Interface mutations in a minibinder against a cupin domain-containing protein

A histidine one residue from the C-terminus marks the edge of the site on this target, a cupin domain-containing protein from Alphaproteobacteria. It lies in a proline-rich tail that forms the binding surface together with a strand and a neighbouring loop. The binder is a helical miniprotein of 78 residues. All structures and binding effects described here are predicted by computation, and none is measured in a laboratory.

Target sequence: MTMADEGGGSSTTVLLKATSSWNDLKYTSYPAGQPELTTVRMTIPANSKLNWHKHLMPNTAYIVSGELTIEERDTGRKATYHAGQSLAESVDNVHRGATGKEPVVVIVTYAGVQGQPLSVPVHD

Starting binder sequence: MPERESPDEYARKNFTPEMAAEIMRLGRAARELRRRGASALEAVILFARQLDDYVIATEGILANQKFNLLDLFDYEVQ

The predicted pose of the binder on its target:
């Protein structure tokens, strides 16, 4: 229950409903193979930039604490998310996360396939 | 000029001896796959998948540490 209950009952707040990633890349299909959902709680230290990487599967992130900036390599586009917000991450598109003065805790759920890694590194 | 730390050196420096040993074992398996003719990408995928499984089971690694290991390994197997 996240809202006042003057009308009774439970409430639902949609944090994310998306057919495209934050950077406007349309999702096409879930990957073929034995589905394997993975949810991780990820801690990123303050003043950090993660290395460039990509994902092979749709994934969503929820910011538990701190402020996370995502950067798309090819365009330089950035988006910043605060605690309580969710984002749809891109598939097969090179990006990275970065933090400012505070560390970030984020919950990420990957709609993956058995045998596939959650992240693939990409060099410049 | 050798600027880049190896994934094994990184593991020894940044993890407990037990974790470093396992991370290095995963690296050796993936390097062997590469040596036997697999592509660099195939070797990286094996290492990344095995590292994901290990990291999730131990819950003892920061995001930047995981991505650093992946990046260093990818450079090594090119």
């Amino acid at each position: 229950m996240t809202m006042a209950d003057e009308g009774g009952g439970s409430s639902t707040t949609v944090l994310l409903k998306a057919t495209s990633s934050w950077n406007d890349l349309k999702y096409t299909s879930y990957p073929a193979g034995q589905p394997e959902l993975t949810t991780v709680r990820m801690t990123i230290p303050a003043n950090s930039k993660l290395n460039w990487h990509k994902h092979l599967m749709p994934n969503t992130a929820y910011i538990v604490s701190g402020e996370l900036t995502i950067e798309e390599r090819d365009t330089g586009r950035k988006a910043t998310y605060h605690a309580g917000q969710s984002l749809a991450e891109s598939v097969d598109n090179v990006h990275r996360g970065a933090t400012g003065k505070e560390p970030v805790v984020v919950i990420v759920t990957y709609a993956g396939v058995q045998g596939q890694p959650l992240s693939v590194p990409v060099h410049d | 000029m050798p600027e880049r730390e190896s994934p094994d050196e990184y593991a020894r420096k940044n993890f407990t001896p037990e974790m470093a040993a396992e991370i290095m074992r995963l690296g050796r398996a993936a390097r062997e796959l590469r040596r036997r003719g697999a592509s660099a990408l195939e070797a990286v995928i094996l290492f990344a998948r095995q590292l994901d499984d290990y990291v999730i089971a131990t819950e003892g690694i920061l995001a930047n540490q995981k991505f650093n290991l992946l990046d260093l390994f990818d450079y090594e197997v090119q």

In the starting model, binder helix 3 lies along the target tail, touching G115 to L118 and P121, and also reaches target E36 and V40. Binder helix 4 begins at the strand, where its A63 makes a backbone hydrogen bond with target T43, and continues past target L50, N51 and H53 to the tail histidine, H123. Each candidate is made from, and compared with, the best binder so far, called the working design. All mutations are in the binder.

1. Binding is evaluated for N68D, D71N and D74L, which together are predicted to hurt it badly. These helix 4 positions originally supply hydrogen bonds, from N68 to target N51 and from D71 and D74 to target H123. The candidate cannot be placed reliably on the target. Weakened polar contact with the histidine is a plausible cause, although no single mutation is isolated.

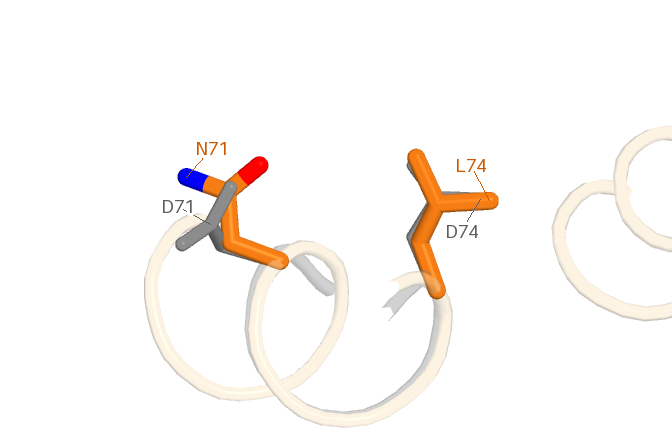
D71N and D74L, with the earlier binder overlaid on the new pose; old side chains are gray, new ones orange, and target residues, none close enough to draw here, blue. Throughout, dashed lines are the polar contacts of just the one model drawn; a bond that most other predictions lack is treated as absent in the text.

2. The binder bearing I45K, N64D and F67S is predicted to underperform the working design by a wide margin. Beforehand, I45 rests on target P117, N64 on target P45, and F67 among target L50, H53 and S119. No dependable binding mode remains, perhaps because two hydrophobic side chains become polar at once.

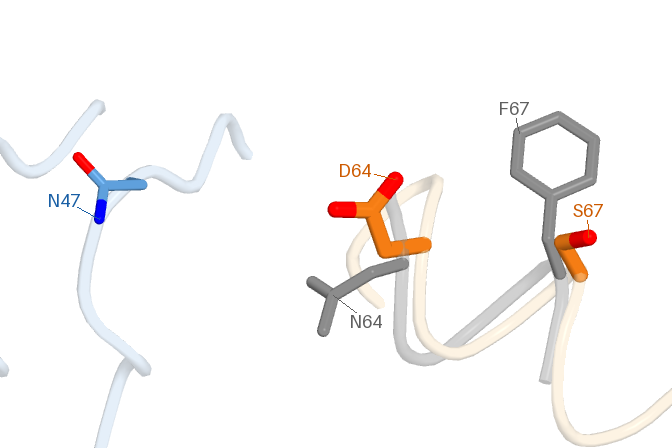
F67S and N64D near target N47, with the earlier binder overlaid on the new pose.

3. The R49V and Y75E form of the binder is expected to grip the target far less tightly. In helix 3, R49 forms a salt bridge with target E36 and a hydrogen bond to the target Q116 backbone, neither of which a valine side chain can make. Y75E removes the ring lying against target H123. The new pose is uncertain, and either loss could be responsible.

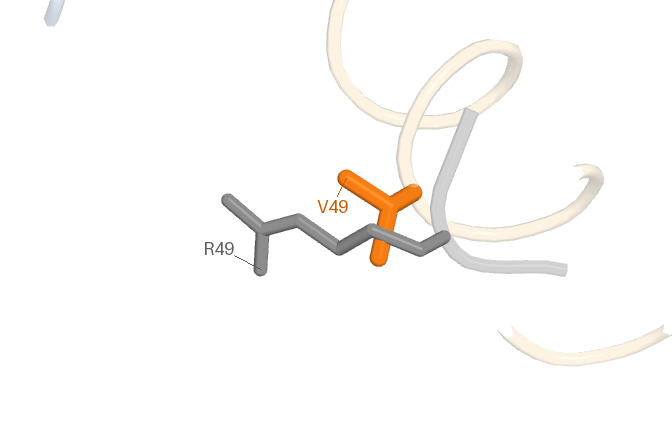
R49V, with the earlier binder overlaid on the new pose.

4. The computed binding outcome for R49Y with D74H, relative to the working design, is a large loss. The arginine that reaches target E36 and the tail is replaced again, now along with the aspartate that touches target P121 and hydrogen bonds to H123. The model finds no convincing arrangement, suggesting that a ring is a poor substitute for at least one of these charged groups.

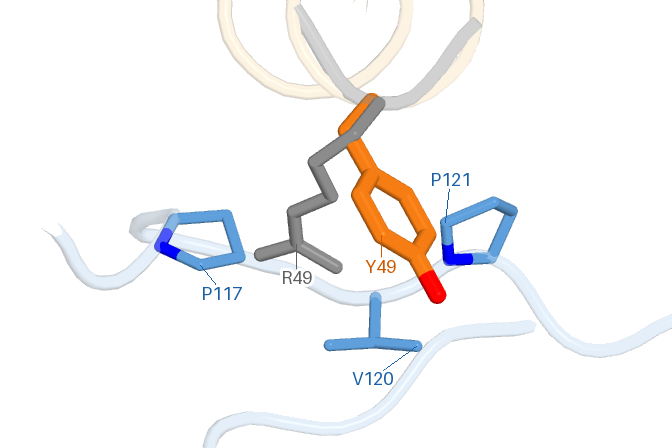
R49Y near target P117, V120 and P121, with the earlier binder overlaid on the new pose.

5. For binding to the target, D52I is predicted to be strongly detrimental. D52, in helix 3, sits against target L118 and hydrogen bonds to its backbone. An isoleucine side chain cannot make that bond, and this mutation alone leaves the binder without a reliable pose. The aspartate probably pins the target tail in place.

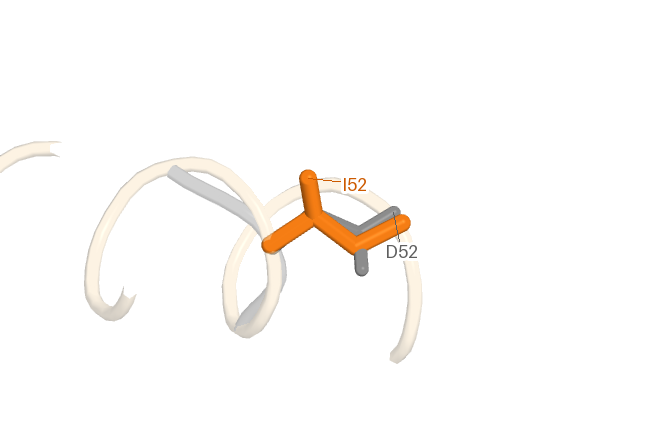
D52I, with the earlier binder overlaid on the new pose.

6. Evaluated together, R49S and N68S severely hurt predicted binding. Serine is polar but probably too short to span the gap from binder position 49 to target E36 and Q116, and it may also miss the hydrogen bond that N68 makes to target N51. The modelled complex is too uncertain to confirm either idea.

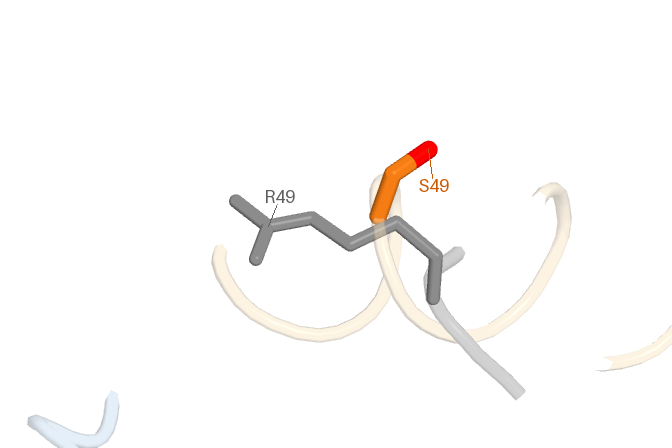
R49S, with the earlier binder overlaid on the new pose.

7. The binder bearing Y75F outperforms the working design in the prediction. Near the end of helix 4, the tyrosine leans on target H123, whereas the phenylalanine engages that residue through a backbone hydrogen bond. Since either residue could offer that bond, a small shift of the helix end may explain the gain. Y75F is carried forward.

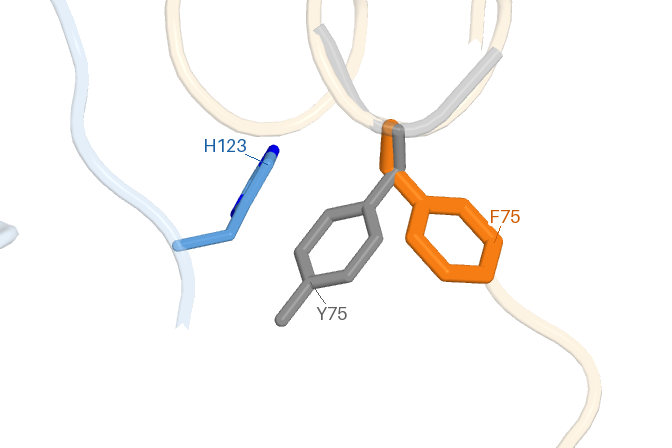
Y75F beside target H123.

8. The R49A and N64D form is modelled as holding the target much less tightly. In the current working design, R49 lies against target G115 without its earlier salt bridge, and N64 touches target P45. The candidate has no well-defined placement. Shortening the arginine or putting a charge beside the proline could each contribute.

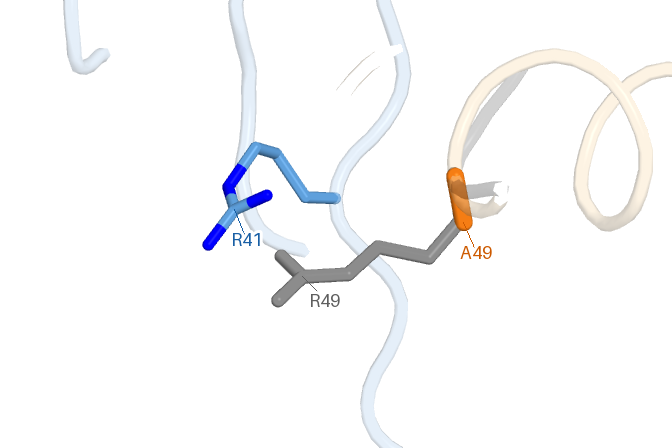
R49A near target R41, with the earlier binder overlaid on the new pose.

9. Against the working design, the predicted outcome for D52E with F75L is a heavy loss. Glutamate keeps the charge that D52 presents to the target L118 backbone but adds a methylene, while leucine replaces the aromatic residue at target H123. No trustworthy pose emerges, so a mismatch in reach at binder position 52 is only one possible explanation.

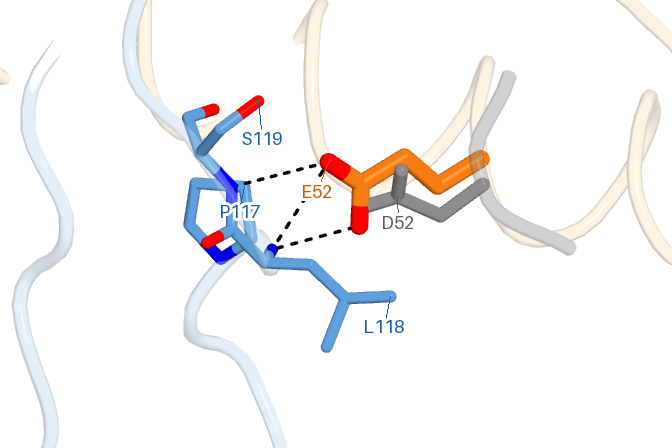
D52E beside target P117, L118 and S119.

10. For predicted binding, N68D with F75Y is beneficial. D68 keeps the hydrogen bond to target N51, and the restored tyrosine both packs against target H123 and retains the backbone hydrogen bond to it. Both mutations are adopted, so the working design differs from the start only by N68D. This suggests that the loss in candidate 1 involves D71N, D74L or both.

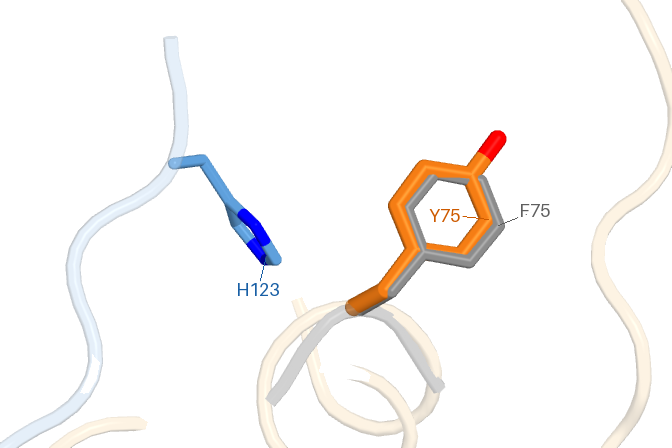
F75Y beside target H123.

11. Binding is evaluated for I45Y, which is predicted to hurt it. The helix 3 isoleucine touches only target P117, while the larger tyrosine also reaches target L56 and V120. The contacts do not explain the loss, and they show that a wider footprint need not improve a design. The working design is unchanged.

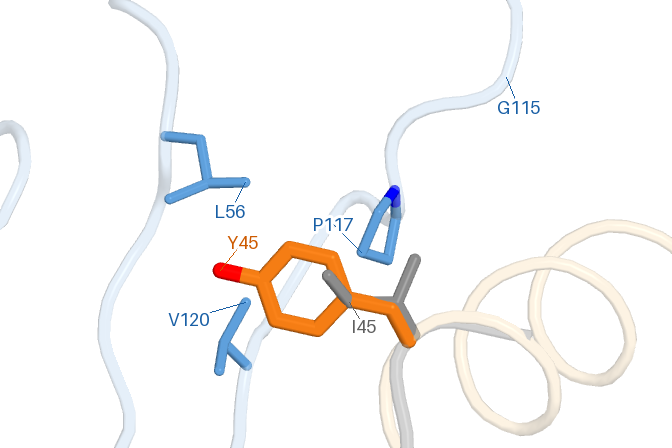
I45Y among target L56, G115, P117 and V120.

12. The binder bearing A29E and D71S is computed to outperform the working design. Position 29, in helix 2, has no lasting contact with the target as either residue. S71 stays against target N51 but gives up the aspartate's hydrogen bond to target H123. That bond appears dispensable, though the source of the gain is unclear. Both mutations are kept.

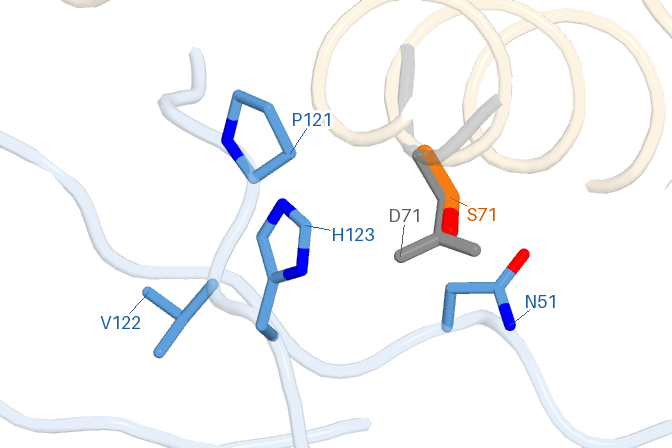
D71S with target N51, P121, V122 and H123.

13. The I45Y, L62R and K66Y form is predicted to grip the target more tightly. Y45 again spans target L56, P117 and V120. R62, in the loop before helix 4, keeps contact with target P45 but loses T43, and Y66 settles against target S119, which the lysine only grazes. Binder A63 and L70 gain contacts with target L50 and S119, respectively. Because I45Y alone is unfavourable in candidate 11, the gain probably depends on its companions or the changed background. All three join the working design.

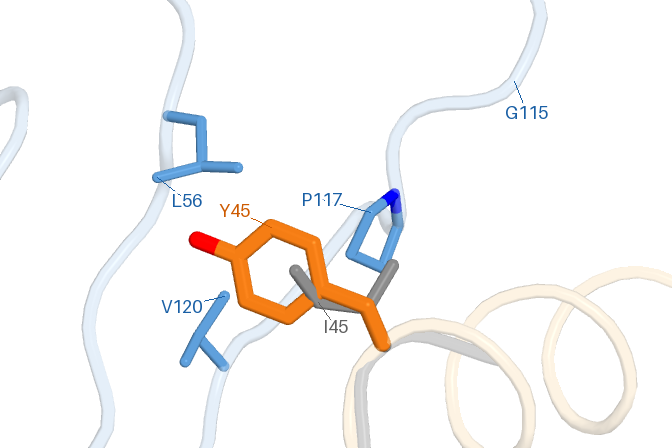
I45Y with target L56, G115, P117 and V120.

14. The modelled outcome for R62G, Y66H and D68I, compared with the working design, is a large loss. G62 gives up target P45 and only brushes T43, and H66 no longer holds target S119. Position 68 scarcely meets target N51 before or after. Although binder N64 gains target L50, S71 loses target N51, and D74 and Y75 lose their packing against target H123, suggesting that helix 4 shifts as a whole.

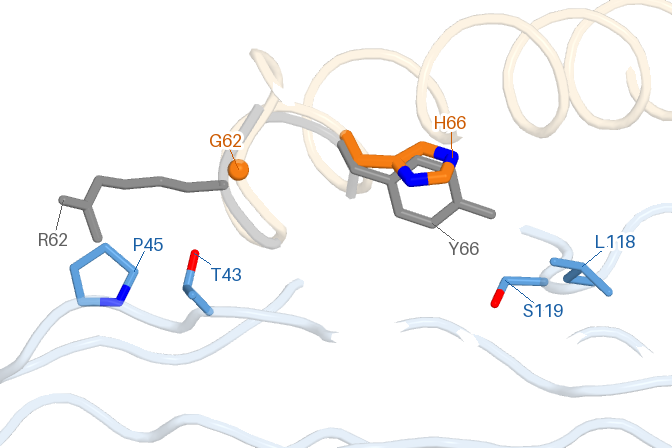
R62G and Y66H with target T43, P45, L118 and S119.

15. For binding, D52W with D68E is expected to be highly detrimental. Tryptophan puts a bulky ring where a small carboxylate meets the target L118 backbone, and the binder's position becomes uncertain. D68 has only a glancing contact with target N51, so D52W is the likelier cause, in line with candidate 5.

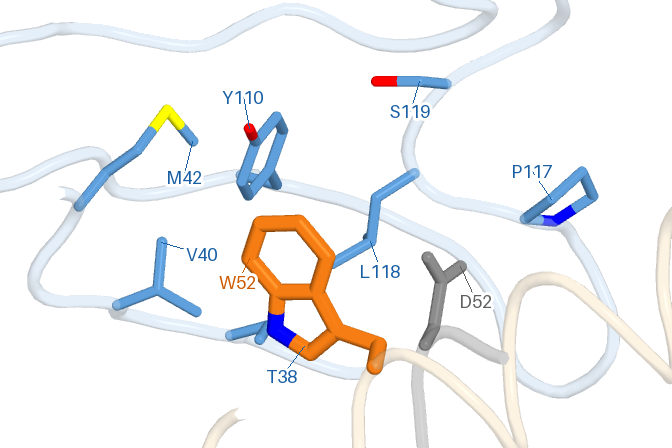
D52W among target T38, V40, M42, Y110 and P117 to S119.

16. When evaluated as a pair, L70F and Y75F greatly hurt computed binding. F70 touches target S119 and P121 just as the leucine does, but F75 has no stable contact. Binder D74 loses target P121 and H123, hydrogen bond included, while F67 gains a backbone hydrogen bond to target N51. Since Y75F alone is favourable in candidate 7, the extra bulk at position 70 may be lifting the helix end away, though the backgrounds differ.

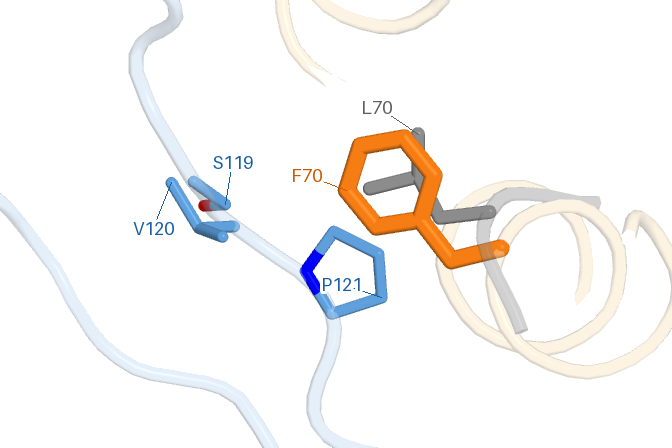
L70F beside target S119, V120 and P121.

17. The binder bearing D52E and E59Y falls far short of the working design in predicted binding. E52 preserves the hydrogen bond to the target L118 backbone and adds contact with target P117, but binder I56 parts from target V40. Loop position 59 makes no steady contact in either form. The longer acid may push helix 3 off the target strand, although an effect of E59Y cannot be excluded.

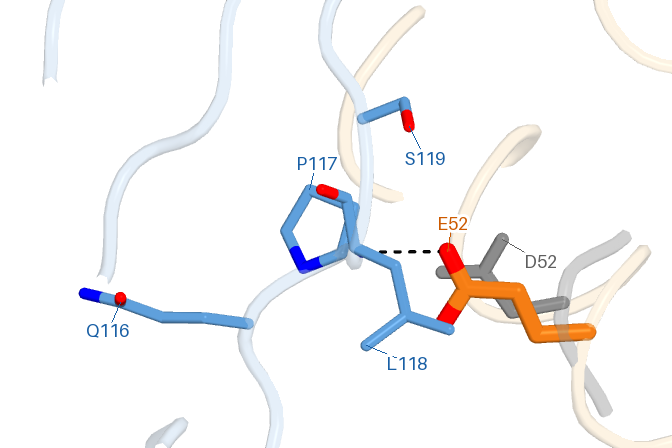
D52E beside target Q116, P117, L118 and S119.

18. The D52Q and F67S form is expected to hold the target far more weakly. Glutamine lengthens and neutralizes the side chain facing target L118, and serine removes the ring set among target L50, H53 and S119. With two central contacts altered and no credible pose, the effects cannot be separated.

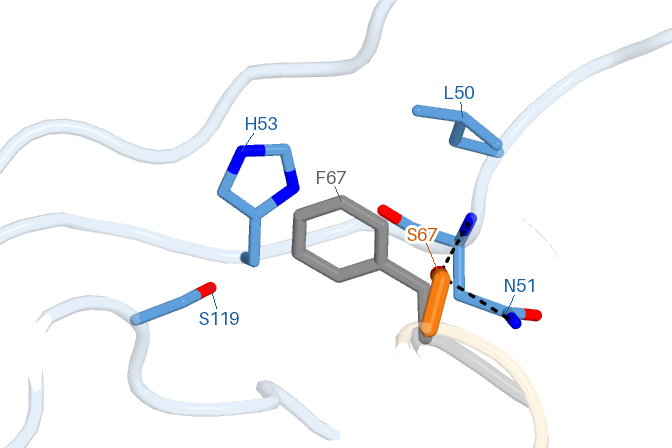
F67S with target L50, N51, H53 and S119.

19. Relative to the working design, the predicted outcome for R62Y, Y66E and F67S is a steep loss. Y62 covers target T43 and P45, and S67 still touches target L50 while adding hydrogen bonds to target N51. However, position 67 loses target H53, and binder positions 66, 67 and 70 all lose target S119. The new polar contacts apparently do not compensate for the missing aromatic packing.

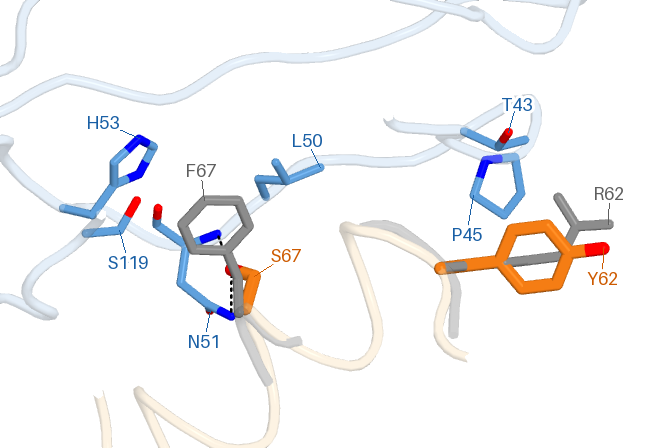
F67S and R62Y with target T43, P45, L50, N51, H53 and S119.

The best design overall is candidate 13, which carries A29E, I45Y, L62R, K66Y, N68D and D71S. Its predicted binding is far better than that of the starting binder, and its interface is modelled with confidence.

Final binder sequence: MPERESPDEYARKNFTPEMAAEIMRLGREARELRRRGASALEAVYLFARQLDDYVIATEGIRANQYFDLLSLFDYEVQ

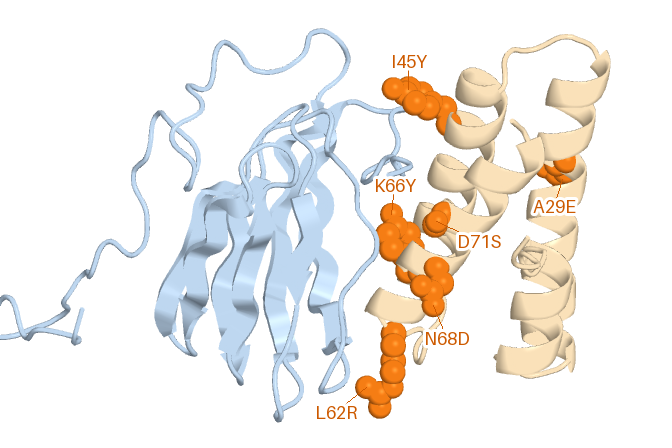
The final complex, with the target in pale blue, the binder in pale orange, and side chains that differ from the start as orange spheres.

The predictions favor a binder that holds the target tail by both its backbone and its prolines. The clearest preference is for aspartate at binder position 52, bonded to the target L118 backbone. Every candidate that replaces it fares much worse, even with glutamate, although only isoleucine is tested alone. Around it, binder V44, A48 and L70 provide compact nonpolar contact with target P117 or P121, and I56 meets target V40. Arginine appears preferred at binder position 49, near target G115, on the evidence of combined mutations.

Along helix 4, the favored design has A63 against the target strand, N64 on target P45, and an aromatic F67 among target L50, H53 and S119. It meets target H123 with a hydrogen-bonding aspartate at position 74 and an aromatic residue at 75, while small polar residues at 68 and 71 suit the surface around target N51. Binder Y45, R62 and Y66 are supported only as a group. The predictions argue against lengthening or neutralizing D52 and, less directly, against replacing R49 or D74, putting an acid at 64, enlarging L70, or trading the rings at 66 and 67 for more polar side chains.